The starting design is a 73-residue minibinder that lays its third and fourth helices against a mostly helical patch of its target, an Arm DNA-binding domain-containing protein from Acinetobacter baumannii. The structures and outcomes here all come from computer modelling, and real binding may differ.

The target, possibly one domain of the full protein: MLSDAQVKSLKPKESRYSVADGEGLNISVFPNGKKKWVLSYRQNGKQNQKMLGEYPIMGCKEARQLARQLILEYQGKVANSPPVHKVVEEWLSIMKSQWTSKKYYDTVEYRLAYLTEDFKNLPINEVERKHISKKIKEIVAKGTLETASRALRLGKQVFDFAIASDYTDRNPCTLVED

The starting binder: MNIFEELLRLRRKGVPKETILRRLRKWIKTTATTTTTTTKLLYAEHIFKRALEEGEEEEEKILKQIKRLLKNV

On binder helix 3, Y43 nestles against the target's W91, I94 and F161 and hydrogen-bonds to W91. L42 rests on target Q98. H46 lies against target E90, I94 and F161 and hydrogen-bonds to E90, which also forms a salt bridge with binder R50. On helix 4, Q65 hydrogen-bonds to the backbone of target A164 and S165 and leans on D166, R68 forms a salt bridge with D166, and L69 sits against A164.

Every swap below is in the binder, and each mutant is compared with the parent sequence, meaning the best design so far.

Would you expect T38N, Y43E and L69F to destabilise the complex?

Prediction: Yes, severely. The model cannot place this mutant reliably. Glutamate replaces the ring that covered target W91, I94 and F161, and burying a charge there is probably costly. The swaps at T38, which grazed target Q98, and L69, beside A164, may also contribute.

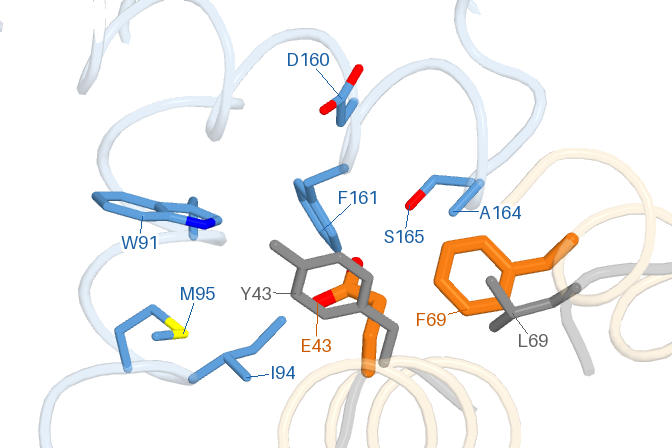
Y43E and L69F on the parent's pose near target W91, I94, F161 and A164, with old side chains gray, new ones orange and target residues blue. Dashes in these pictures mark polar contacts in a single prediction; some don't hold up in repeat predictions, and the text doesn't count them.

Do K26W and L42W hurt or help binding?

Prediction: They hurt badly, leaving no dependable binding arrangement. K26, on helix 2, had no regular contact with the target, whereas L42 rested on Q98. Tryptophan may be too bulky for that spot, though an effect of K26W on the fold can't be excluded.

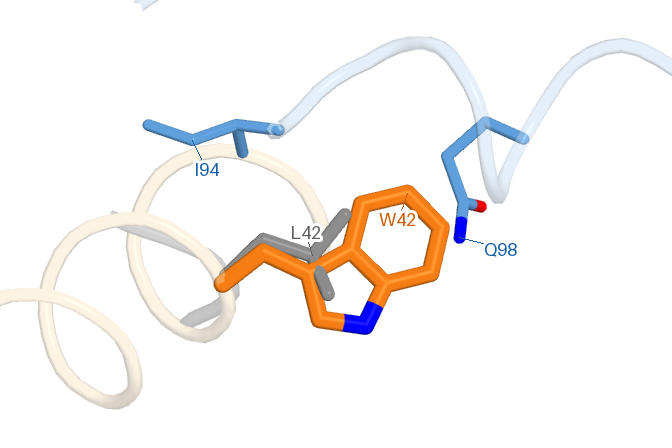
L42W on the parent's pose, with target I94 and Q98.

True or false: a mutant with L42A, Q65M and R68Q would outperform the parent sequence.

Prediction: False, it would underperform. The small A42 only brushes target I94 and Q98. M65 lies against S165 and D166, but its side chain cannot make glutamine's backbone hydrogen bonds, and neutral Q68 gives up the salt bridge to D166. Any of these losses could matter.

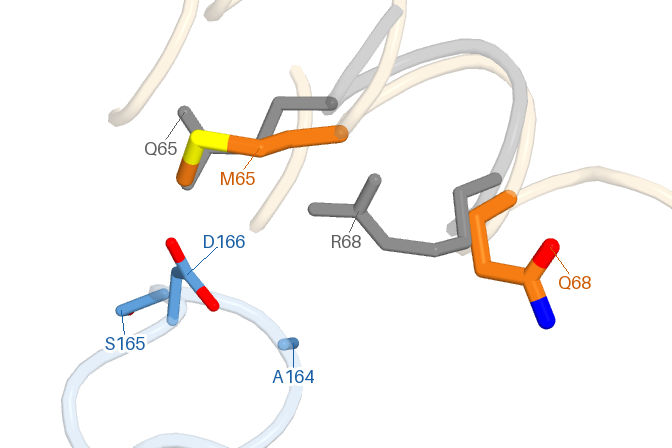
Q65M and R68Q beside target A164, S165 and D166.

Do I47F and I62V make this a better binder?

Prediction: No, a much worse one, with an uncertain position on the target. I47, on helix 3, only skimmed target A164, and I62, on helix 4, made no lasting contact. One side chain grows and the other shrinks, perhaps disturbing how the helices fit together, but the contacts don't explain the result.

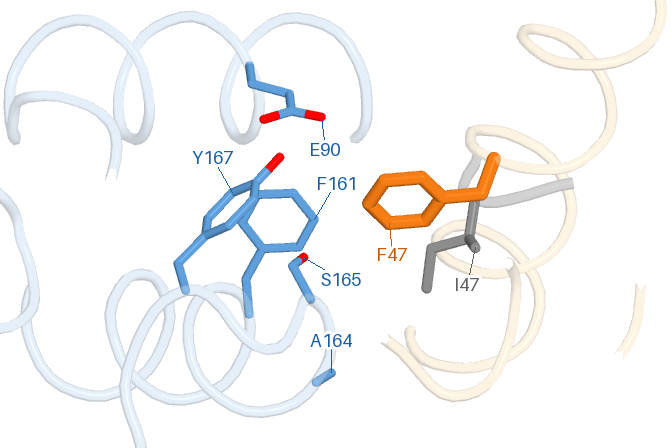
I47F with target E90, F161, A164, S165 and Y167.

In which direction do R50E, Q65N and R68K push binding?

Prediction: Steeply downward, and no convincing complex emerges. R50E turns a salt-bridge partner of target E90 into a like charge that should repel it. Asparagine and lysine keep the general character of Q65 and R68, but may lack the reach for target A164, S165 and D166.

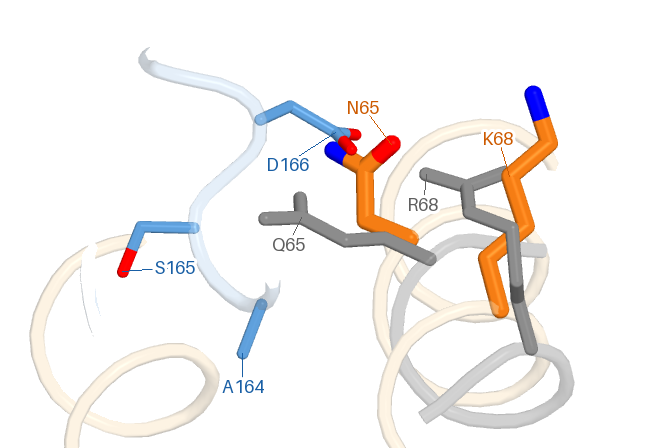
Q65N and R68K on the parent's pose, near target A164, S165 and D166.

After I47T and L69E, does the binder attach better than before?

Prediction: No, far less well, and where it sits is unclear. Both original side chains were hydrophobic neighbours of target A164. Threonine offers less nonpolar surface, while glutamate brings a negative charge toward a loop already carrying D166. Either could be unfavourable.

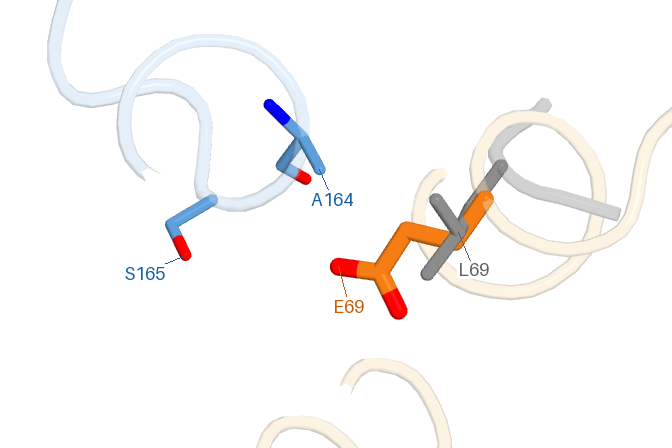
L69E next to target A164 and S165.

Should we expect L42N and Y43R to destabilise the complex?

Prediction: Yes, greatly. The model finds no trustworthy fit. Asparagine shortens the side chain that met target Q98, and arginine replaces the ring against W91, I94 and F161. Making these neighbours polar and charged probably suits that hydrophobic surface poorly.

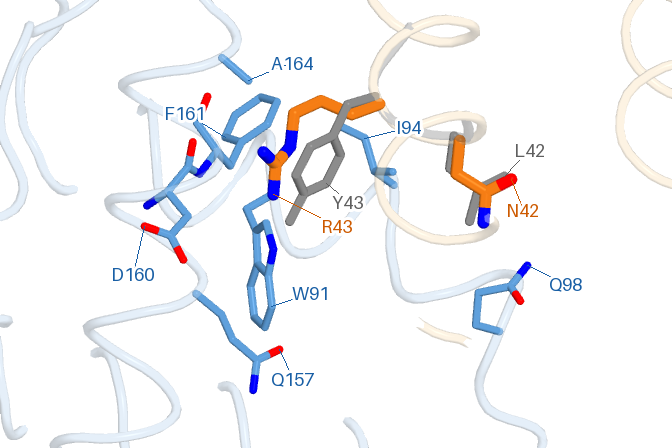
Y43R and L42N on the parent's pose, with target W91, I94, Q98 and F161.

Are Q65N and R68Y a help or a hindrance to binding?

Prediction: A major hindrance, with the docking left unresolved. Tyrosine cannot replace arginine's salt bridge to target D166, and the shorter asparagine may miss the backbone of A164 and S165. Helix 4 plausibly loses its polar attachments together.

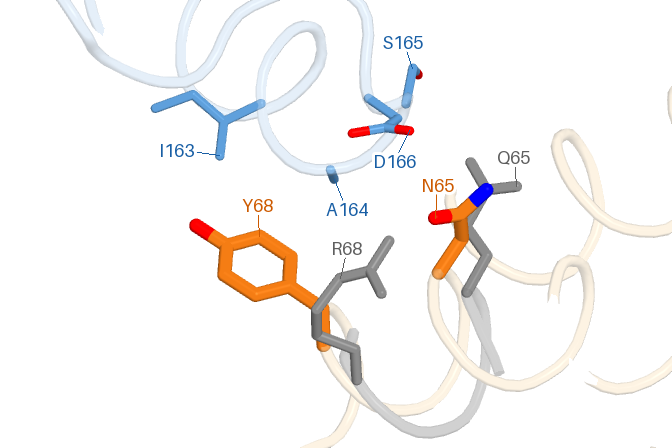
Q65N and R68Y beside target I163, A164, S165 and D166.

True or false: the Y43F, R50H and Q65F mutant would beat the parent sequence.

Prediction: False, it would fall far behind, with no reliable placement. F43 keeps the ring but lacks the hydroxyl that bonded to target W91. Histidine is shorter than R50 and mostly neutral, a poorer partner for E90, and F65 cannot make glutamine's hydrogen bonds. Their separate costs are unknown.

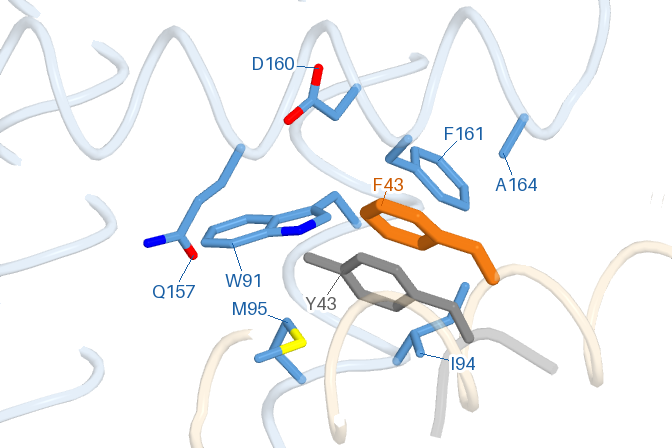
Y43F among target W91, I94, M95 and F161.

Is the binder improved by L42I, R50D and Q65H?

Prediction: No, it is much worse, and its orientation is in doubt. Aspartate sets a negative charge where R50 paired with target E90, a likely liability. Isoleucine also reshapes the side chain facing Q98, and histidine changes the hydrogen-bonding geometry near A164 and S165.

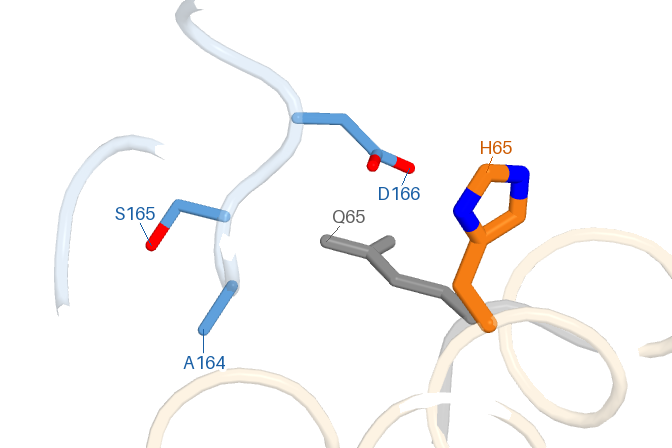
Q65H on the parent's pose, with target A164, S165 and D166.

Which way do T38H, R50N and L69M move binding?

Prediction: Sharply downward. H38 does gain a hydrogen bond and closer contact with target Q98, and M69 stays against A164. But N50 hardly reaches E90, so the salt bridge disappears, and binder Q65 loses its bond to S165 and its contact with D166. The gain at one edge apparently cannot cover these losses.

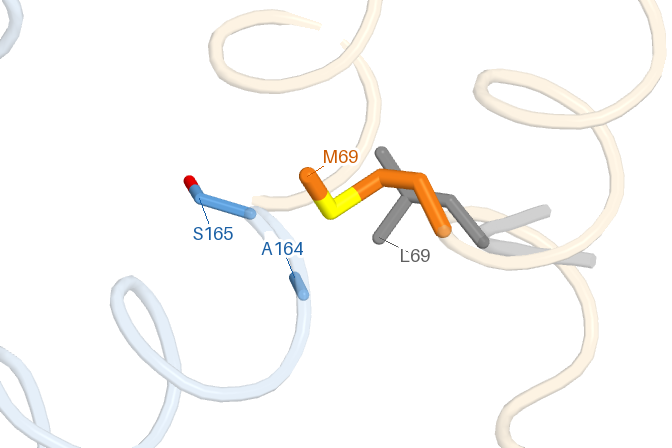
L69M near target A164 and S165, with the old binder overlaid on the new pose.

With L42Q and Q65L, does the binder hold on better?

Prediction: No, much less well, and the model cannot say where it docks. The site facing target Q98 becomes polar, while the one that hydrogen-bonded to A164 and S165 becomes hydrophobic. The overall composition is unchanged, a reminder that where each side chain sits matters.

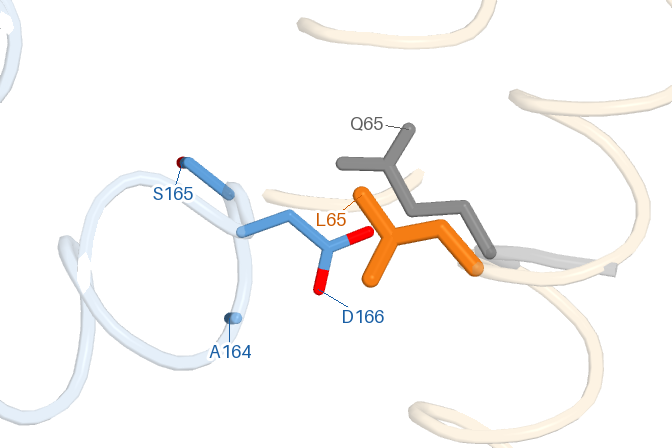
Q65L on the parent's pose, beside target A164, S165 and D166.

Would R50N and R68Y make the complex less stable?

Prediction: Yes, far less, with no well-defined arrangement. Neutral side chains replace the arginines that paired with target E90 and D166. Charge pairing on opposite sides of the patch may be what helps orient the binder.

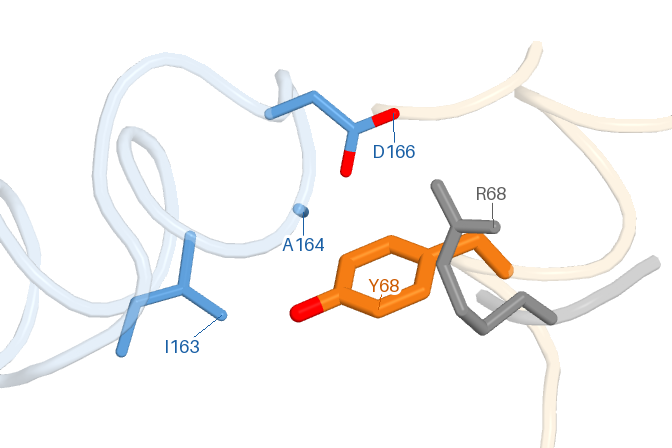
R68Y on the parent's pose, with target I163, A164 and D166.

Do Y43K and R68L help binding or hurt it?

Prediction: They hurt it greatly, and no credible docking results. Flexible, charged lysine is probably a poor substitute for a flat ring against target W91, I94 and F161. Leucine, meanwhile, has no charge to offer D166.

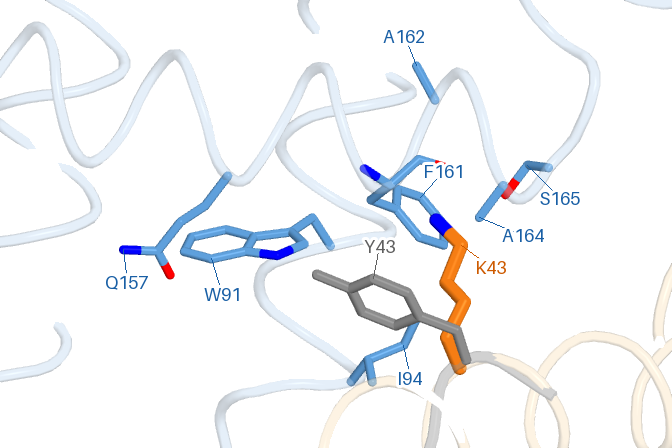
Y43K on the parent's pose, near target W91, I94 and F161.

True or false: Y43L with L69F would bind better than the parent sequence.

Prediction: False, it would bind far worse, with its placement uncertain. L43 is hydrophobic but lacks both tyrosine's ring and its hydrogen bond to target W91, so greasiness alone may not suffice. F69 could also crowd A164, and the two effects can't be separated.

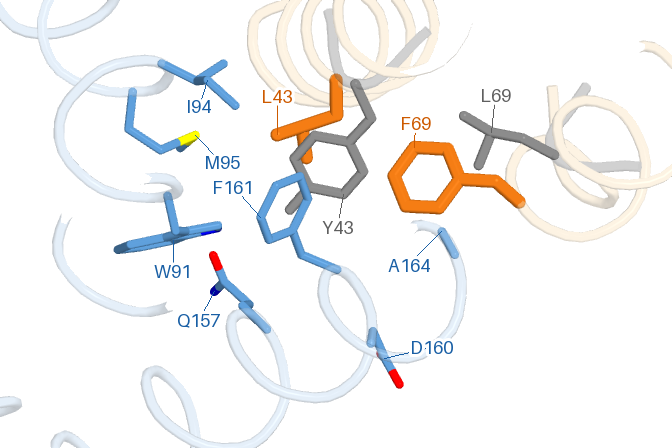
Y43L and L69F with target W91, I94, F161 and A164.

Do L21R and Q65F give a better binder?

Prediction: No, a worse one. Position 21, on helix 2, stays out of the interface with either residue. F65 spreads over target A164, S165 and D166 but loses the backbone hydrogen bonds, suggesting that covering this polar spot is no substitute for bonding to it. L21R might also strain the fold.

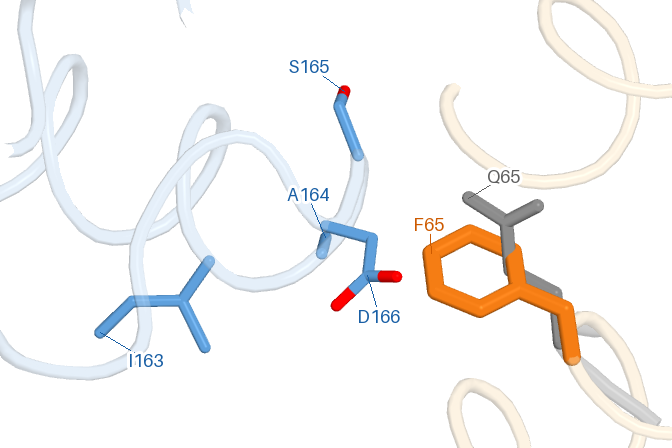
Q65F with target I163, A164, S165 and D166.

In which direction do T37E, I47F and L69Q shift binding?

Prediction: Upward. F47 settles against target A164 and S165, where isoleucine only skimmed A164. Q69 eases away from A164, and position 37, on helix 3, still has no regular target contact. Elsewhere, binder T38 closes on Q98, Q65 trades its bond to the A164 backbone for one to D166, and R68 picks up a bond to that backbone.

I47F fared badly alongside I62V, so its context seems to matter. Perhaps the more flexible Q69 accommodates the ring, though no mutant isolates this. All three swaps join the parent sequence.

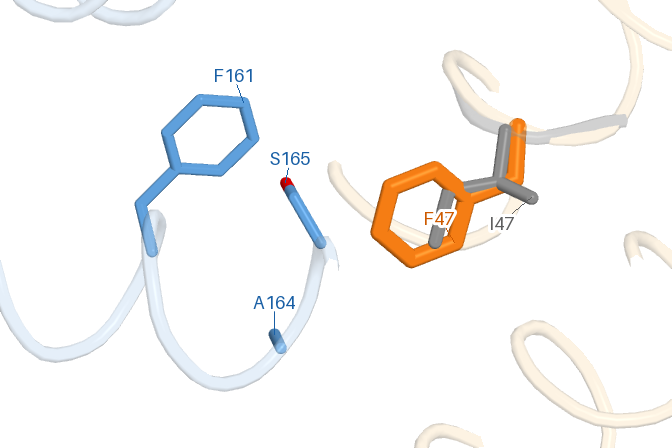
I47F beside target F161, A164 and S165.

After K61R and L63M, does the binder attach better than the parent sequence?

Prediction: Yes, it attaches better. Both swaps are on helix 4, and neither original residue had a lasting target contact. R61 now grazes target D166, a sensible place for positive charge, while M63 stays clear of the target. Binder F47 extends its contact to F161, and T38 loosens from Q98. A small repacking may be responsible, but neither swap can be credited alone. Both are kept.

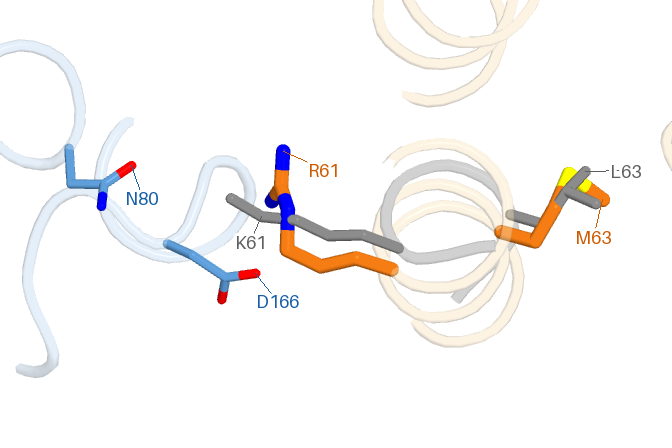
K61R and L63M, with target N80 and D166.

This mutant is the best design overall. It carries T37E, I47F, K61R, L63M and L69Q, has a confidently modelled interface, and is predicted to bind far better than the starting design.

The final binder: MNIFEELLRLRRKGVPKETILRRLRKWIKTTATTTTETTKLLYAEHFFKRALEEGEEEEERIMKQIKRQLKNV

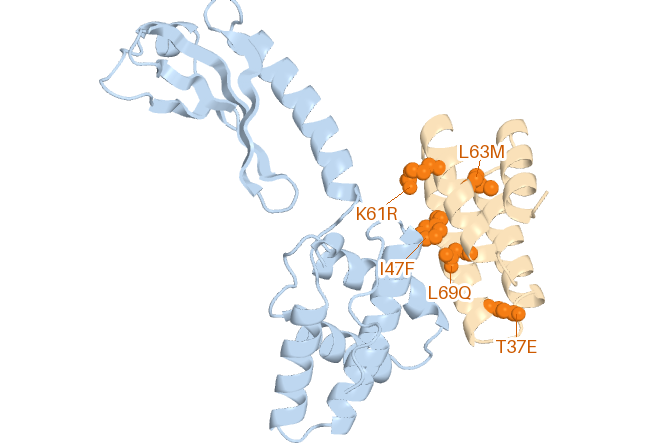
The whole final complex, with the target pale blue, the binder pale orange and side chains that differ from the start as orange spheres.

So what does this target want? The predictions favor an aromatic centre with polar anchors around it. On the binder, that means tyrosine at 43 to cover target W91, I94 and F161 and bond to W91, leucine at 42 against Q98, and histidine at 46 to bond to E90. Phenylalanine at 47 extends the contact across F161, A164 and S165, at least in the company of E37 and Q69. Arginines at 50 and 68 pair with target E90 and D166, and glutamine at 65 bonds to D166 and the S165 backbone.

The predictions argue against negative charge facing E90, charged residues at 43, and hydrophobic replacements for Q65. Every mutant that altered binder position 42, 43, 50, 65 or 68 did worse, although swaps always came in groups, so individual blame is uncertain. The modelled gains came from keeping those anchors and adjusting the residues around them.